The target is a YCII-related domain-containing protein from Bacillota.

Target sequence: MSENNSTPSGKMHFMLWSTPARATFRQDMTEEERNIMTQHVAYWTDKQTQGIALVFGPVLKNPAAPNGLGIVEAENEAQVSKWIAEDPAVIGGVMTTEFYPMLATLPKSYPRS

Starting nanobody, numbered sequentially like the target: QVQLVETGGGLVQAGGSLRLSCATSGFIDRDDSEGWYRQAPGKERELVASIVLGTIAYYADSVKGRFTISRDNAKNTISLEMNSLKPDDTAVYYCNIGNLLLFGDNNWGQGTQVTVSS

Backbone model:
Amino acid sequence: MSENNSTPSGKMHFMLWSTPARATFRQDMTEEERNIMTQHVAYWTDKQTQGIALVFGPVLKNPAAPNGLGIVEAENEAQVSKWIAEDPAVIGGVMTTEFYPMLATLPKSYPRS
Amino acid sequence: QVQLVETGGGLVQAGGSLRLSCATSGFIDRDDSEGWYRQAPGKERELVASIVLGTIAYYADSVKGRFTISRDNAKNTISLEMNSLKPDDTAVYYCNIGNLLLFGDNNWGQGTQVTVSS
């Protein structure tokens, strides 16, 4: 019954769920919006090289209107809120992002390269 | 730079078939999506069919079971086989190659007209 005691080093995990601002975004994205999305991908790719973002990418159940998924390691919710607020897609108003705490099960030898 | 050229449109009677082809001139990788969209006069452009992750096909409900999207990797072409055509399928059809991580791309070919008469 020591579920909290199995979390080493104080790290927490969160699932991020991003939704485009309009249902037609894939079809009618402007060049400015495309530039913002390029910065958005670079932003989370950088988080991935730091080991913060474990996985990110579109969920393709409906490819005409996909959602973004991210799984992050963080010290606390305040870190996650800050990272979301600094995301170029959120700043530019092209996506909204919510997050939820989760318990992540990871392999014994988790790669970090 | 990817260029897209659609062919195969035309006039066909209801119940008939057409095969559209799209020649691509650039590299396509696993981060890309491939699709056919259509636009009827006075309407918004809509997704008809898409290939994602190189192999997974998705279809709009209005065409499911009647249309088949495919890719020929050797020829760098994307095809749309359209069967049991209805007058409501009348539109300009555009192929598109988008980037999955960017949630799309605004690059389109000139399109090919499909007209289905009753």

All structures and outcomes here are computed predictions, with no measured affinities behind them.

## Design 1: Paired aromatics

Leu100Phe + Leu101Tyr enlarges binder CDR3 residues that touch target Leu60 and Val41, respectively. The design ranks far lower than the starting nanobody, the initial incumbent. No reliable pose emerges, perhaps because rigid rings crowd these small hydrophobic contacts.

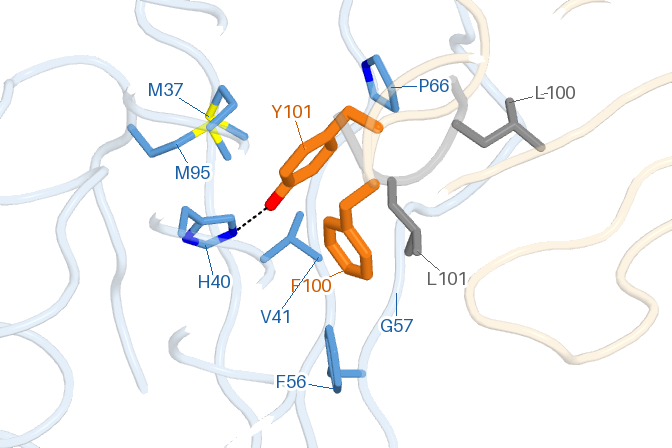
Leu100Phe + Leu101Tyr near target Val41 and Phe56, with old side chains gray, new ones orange and target residues blue. Only one of the repeated predictions is pictured each time, with dashes for its possible hydrogen bonds; a bond that most other predictions lack is treated as absent in the text.

## Design 2: Positions 102 and 103

In Leu102Tyr + Phe103His, the leucine lies against target helix residues Met37, Thr38 and Val41. The phenylalanine fills a pocket of target Pro20, Phe25, Met37, Pro58, Pro66, Asn67, Gly68 and Met95. This pair ranks far lower, with no dependable pose. Polar histidine may suit the largely nonpolar pocket poorly, though tyrosine could also interfere.

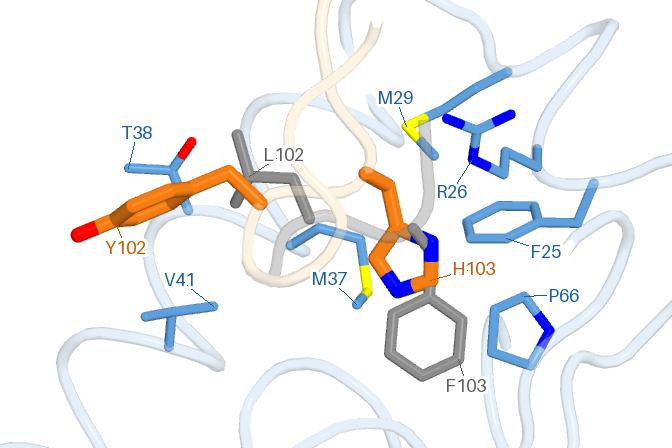
Leu102Tyr + Phe103His near target Phe25, Met37 and Val41.

## Design 3: A ring at 101

Leu101Phe alone changes the residue touching target Val41. It ranks lower and cannot be placed with confidence. As in design 1, a ring may be too bulky here.

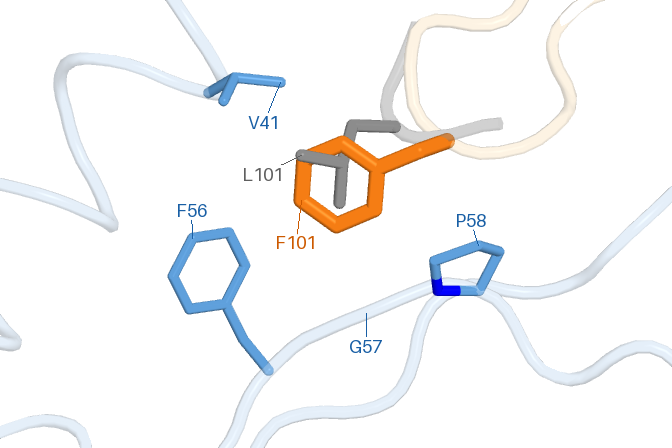
Leu101Phe near target Val41 and Phe56.

## Design 4: Three loops

Ser33Tyr + Ser50Trp + Leu100Asp spans all three CDRs. Binder Ser33 hydrogen-bonds to target Arg26, Ser50 grazes that arginine, and Leu100 touches target Leu60. The combination ranks lower, its pose uncertain. Crowding around Arg26 and a charge beside Leu60 are both plausible costs.

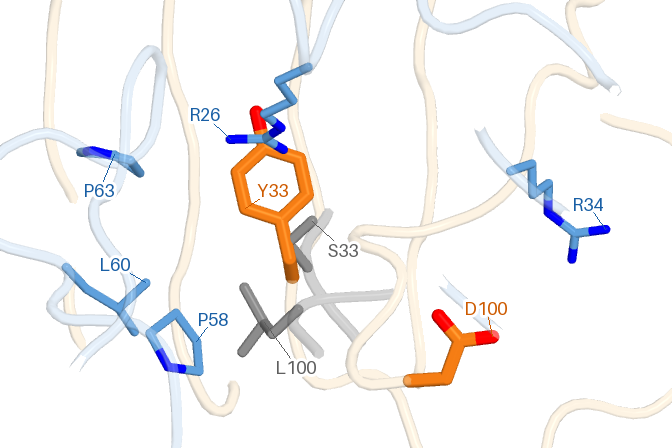
Ser33Tyr and Leu100Asp on the incumbent's pose, near target Arg26 and Leu60.

## Design 5: Glutamine and methionine

Arg30Asp + Leu101Gln + Phe103Met changes a CDR1 residue without steady target contact, the neighbor of target Val41, and the pocket residue. The design ranks higher and becomes the incumbent.

Binder Asp30 remains uninvolved, Gln101 still touches Val41, and Met103 keeps the pocket contacts except target Phe25. Binder Ser50 gains target Pro63, and Leu102 gains target Arg34. Flexible methionine may let the loop settle better, but no mutation can be credited separately.

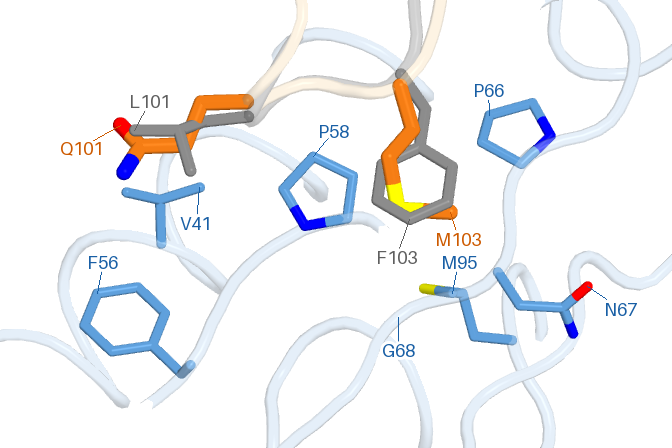
Leu101Gln + Phe103Met near target Val41, Pro66 and Met95.

## Design 6: Branching at 101

Gln101Ile puts a branched hydrocarbon in place of the amide beside target Val41. It ranks far lower. Isoleucine keeps that contact and binder Leu102 also reaches Val41, but the contacts with target Pro63 and Arg34 gained in design 5 disappear. Branching next to the backbone, which leucine and glutamine both lack, may shift the loop.

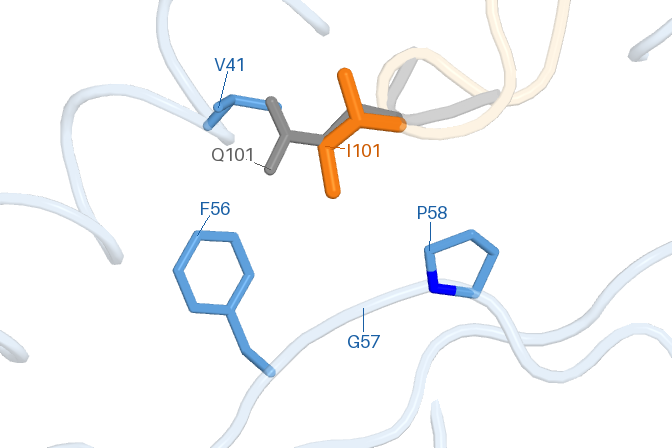
Gln101Ile near target Val41 and Pro58.

## Design 7: Proline at 103

Tyr58Met + Gln101Ile + Met103Pro alters the binder's CDR2 contact with target Pro63, its contact with Val41, and the pocket residue. Ranking far lower, the design has no convincing pose. Ile101 is already costly alone, and proline probably cannot reach into the pocket as methionine does.

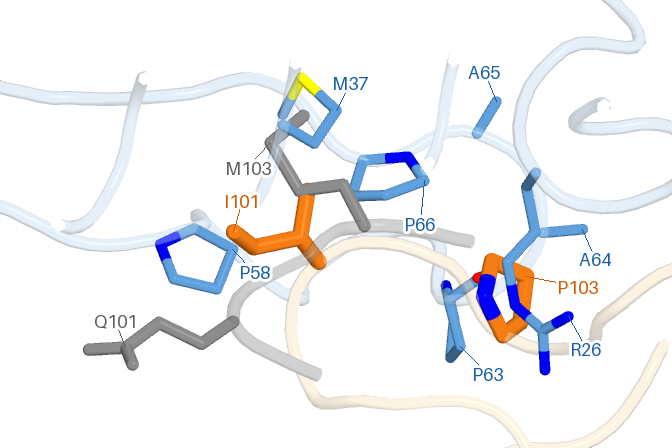
Gln101Ile and Met103Pro on the incumbent's pose, near target Met37 and Pro66.

## Design 8: Three consecutive residues

Leu100Tyr + Gln101Ile + Leu102Asn replaces binder residues touching target Leu60, Val41, and Arg34 with Met37, respectively. The result ranks far lower.

Tyr100 adds target Pro63, Ile101 moves to target Pro58, and Asn102 only brushes Val41. Binder Met103 gains target Met29 but loses Pro20, Pro66 and Asn67, while binder Asn106 hydrogen-bonds to the target Arg26 backbone. The new contacts apparently cannot offset a loop slipping from its pocket.

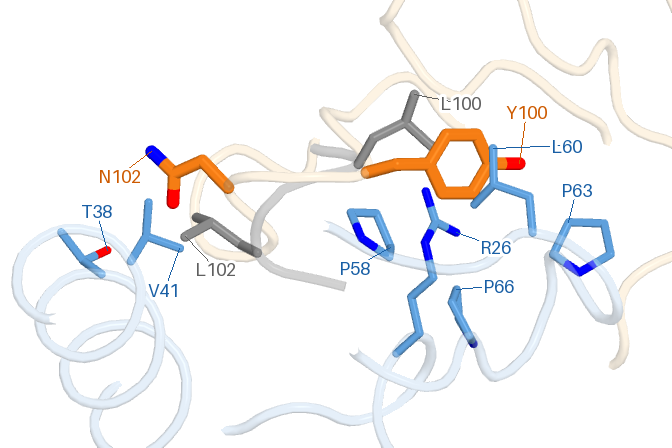
Leu100Tyr and Leu102Asn near target Val41, Leu60 and Pro63.

## Design 9: Leucine in CDR2

Gly54Leu + Gln101Ile + Met103Pro changes a binder glycine with no steady contact, along with the Val41 neighbor and the pocket residue. It ranks far lower and yields no trustworthy pose. The CDR3 mutations shared with design 7 could suffice, leaving Leu54's effect unknown.

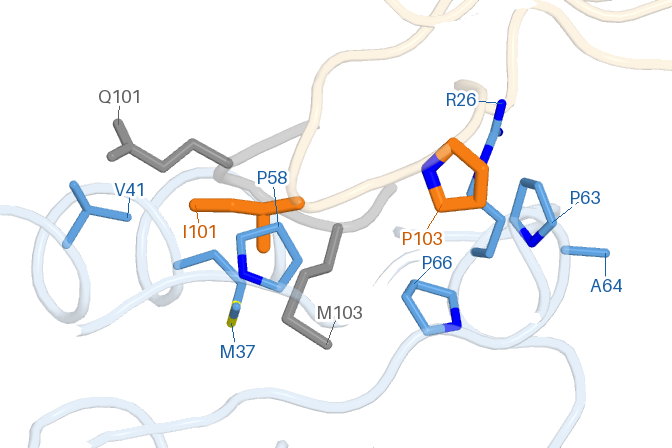
Gln101Ile and Met103Pro on the incumbent's pose, near target Val41 and Pro66.

## Design 10: Along CDR3

In Gly98Trp + Leu102Asp + Asn106Leu, the glycine grazes target Arg26, the leucine rests on target Arg34 and Met37, and the asparagine brushes target Met29. This design ranks far lower, with its placement unresolved. Aspartate probably covers Met37 poorly, and tryptophan may crowd Arg26.

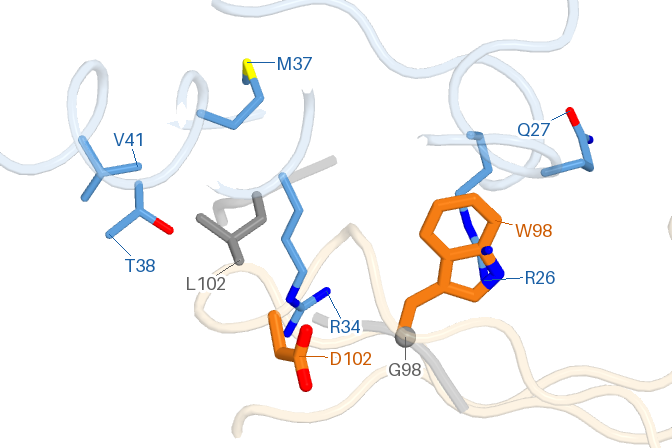
Gly98Trp and Leu102Asp on the incumbent's pose, near target Arg26, Arg34 and Met37.

## Design 11: Serine at 105

Asp105Ser changes a binder residue that, in the incumbent, holds target Arg26 through both a salt bridge and a backbone-to-backbone hydrogen bond. It ranks higher and takes over as incumbent. The backbone bond survives without the salt bridge. The contacts do not explain the gain, though a neutral serine may cost less to strip of water.

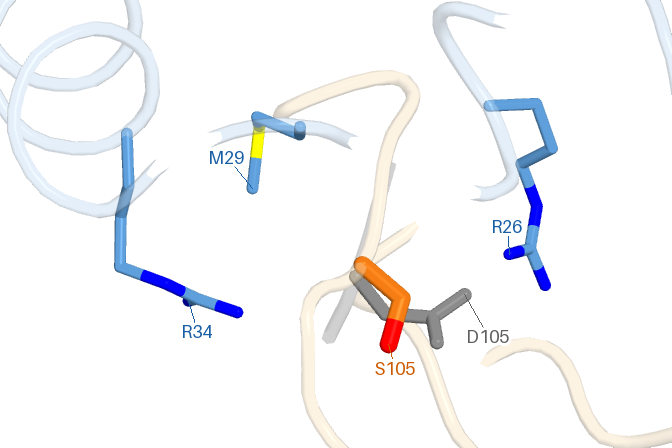
Asp105Ser near target Arg26, Met29 and Arg34.

## Design 12: Two smaller side chains

Ser105Ala + Asn106Ser trims the binder residue bonded to the target Arg26 backbone and its neighbor, which skims target Met29, Thr30, Glu31 and Arg34. The pair ranks far lower.

Ala105 trades its backbone bond for packing against Met29 and Arg34. Ser106 hydrogen-bonds to the Arg26 backbone and, through its own backbone, to Arg34. Binder Tyr37 gains a bond to Arg26, while Leu102 loses Arg34. The loop seems to rearrange into a poorer fit despite the new bonds.

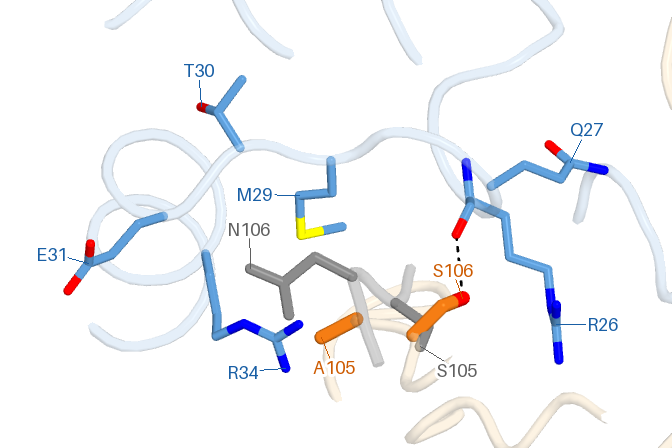
Ser105Ala + Asn106Ser near target Arg26, Met29 and Arg34.

## Design 13: One more carbon

Val52Ile lengthens the binder CDR2 side chain resting on target Leu60 and Pro63. It ranks lower. Both contacts persist and binder Asn106 gains target Arg34, but binder Ser50, Asn96 and Met103 lose target Pro63, Arg26 and Pro58, respectively. The added bulk may nudge the nanobody out of position.

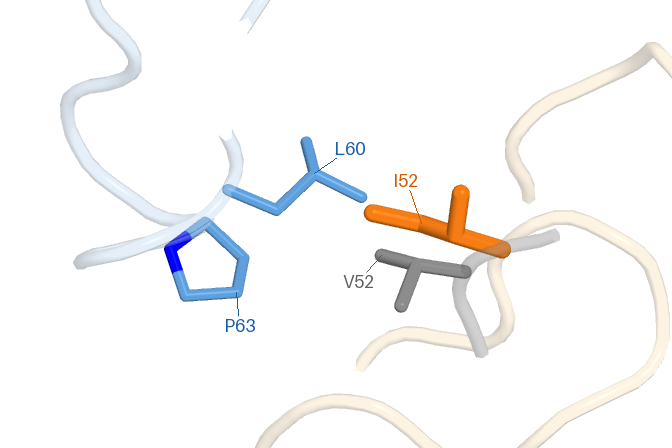
Val52Ile beside target Leu60 and Pro63.

## Design 14: Aspartate and proline

Gly98Asp + Leu100Pro replaces the binder glycine grazing target Arg26 and the leucine on target Leu60. The design ranks higher, making it the incumbent.

Asp98 forms a salt bridge with target Arg34, while Pro100 leaves Leu60 and just brushes target Pro58. Binder Gln1 now packs against Arg34, and Asn106 against target Met29. Charge pairing, a stiffer loop or both could account for the gain.

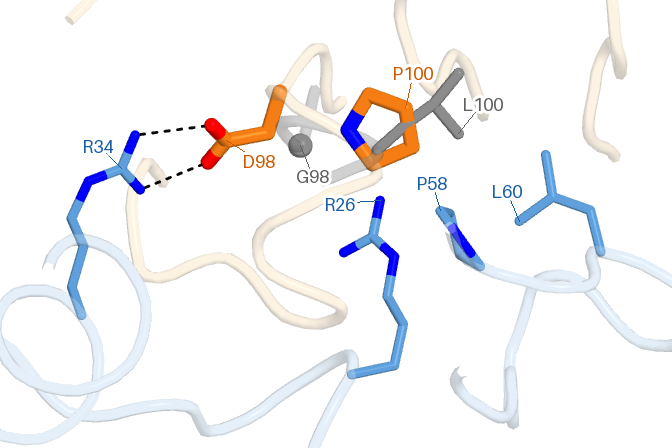
Gly98Asp + Leu100Pro near target Arg34, Pro58 and Leu60.

## Design 15: Positions 29 and 52

Asp29Ser + Val52Ile changes a binder CDR1 residue lacking steady contact and the valine on target Leu60 and Pro63. It ranks lower. Ser29 stays uninvolved and Ile52 keeps both partners, but binder Gln1 leaves target Arg34, and Asn96 and Trp108 lose hydrogen bonds to target Arg26 and Gln27. As in design 13, isoleucine may disturb distant contacts.

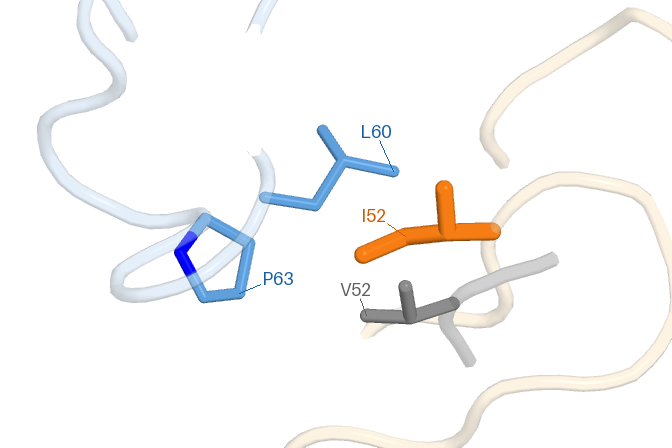
Val52Ile beside target Leu60 and Pro63.

## Design 16: Positions 34, 52 and 55

Glu34Met + Val52Ile + Thr55Asp combines the same valine replacement with mutations at two binder positions that make no steady contact. This too ranks lower. Met34 and Asp55 gain no partners, and Ile52 keeps target Leu60 but loses Pro63, again suggesting that valine fits better.

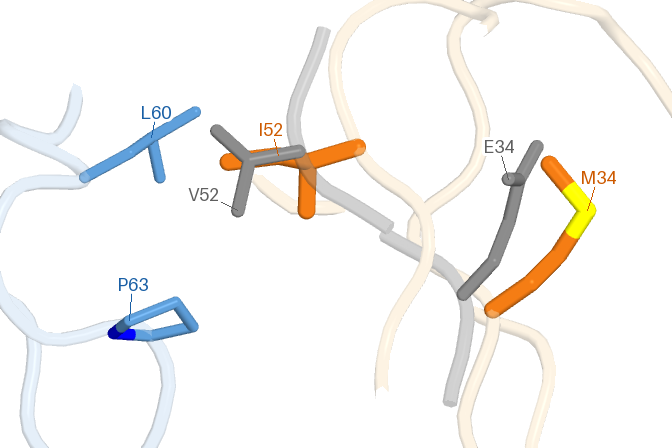
Glu34Met and Val52Ile, with target Leu60 and Pro63.

## Design 17: Positions 58, 102 and 104

In Tyr58Trp + Leu102Val + Gly104Asp, the tyrosine touches target Pro63, the leucine target Arg34 and Met37, and the glycine skims target Phe25, Arg26 and Met29. The design ranks far lower, and no pose is secure. Valine may fall short of the helix, or aspartate may not fit where glycine does.

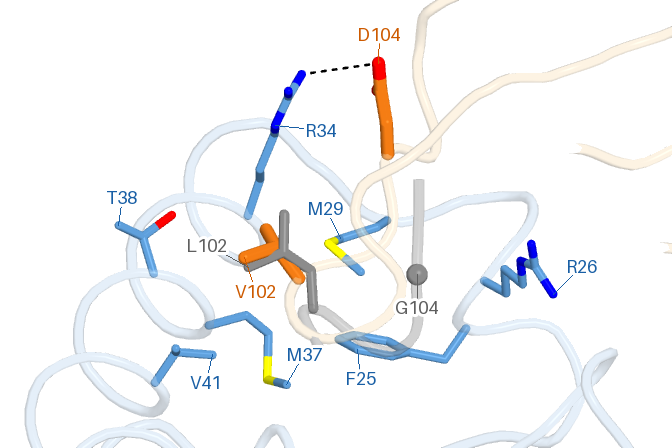
Leu102Val and Gly104Asp near target Phe25, Arg26 and Met37.

## What the predictions favor

Design 14 is the best overall, ranking far higher than the start with a confidently modelled interface. It carries Arg30Asp + Gly98Asp + Leu100Pro + Leu101Gln + Phe103Met + Asp105Ser.

Its sequence: QVQLVETGGGLVQAGGSLRLSCATSGFIDDDDSEGWYRQAPGKERELVASIVLGTIAYYADSVKGRFTISRDNAKNTISLEMNSLKPDDTAVYYCNIDNPQLMGSNNWGQGTQVTVSS

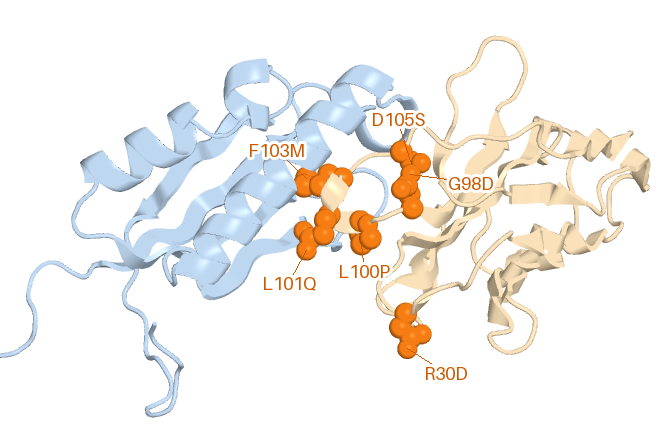
The final complex, target pale blue and binder pale orange, with mutated side chains as orange spheres.

The predictions favor a CDR3 anchored by nonpolar side chains: methionine at 103, in the pocket of target Pro20, Met37, Pro66, Asn67, Gly68 and Met95, and leucine at 102, against target Arg34 and Met37. Every design replacing Leu102 ranks far lower, though always with other mutations. Binder Val52 and Tyr58, with framework Leu47, cover the target loop around Pro63.

Polar partners suit the target's arginines. Binder Asp98 and Asn106 engage Arg34, while Tyr37, Asn96 and the Ser105 backbone hydrogen-bond to Arg26, and framework Trp108 holds neighboring target Gln27. Charge is not uniformly useful: serine outranks aspartate at 105, whereas Asp98 is favored together with Pro100.

At binder position 101, glutamine is favored over isoleucine, and leucine over phenylalanine. The clearest things to avoid are rings or branching next to the backbone there, and isoleucine at 52. On less direct evidence, the predictions also disfavor histidine or proline at 103 and added bulk near target Arg26.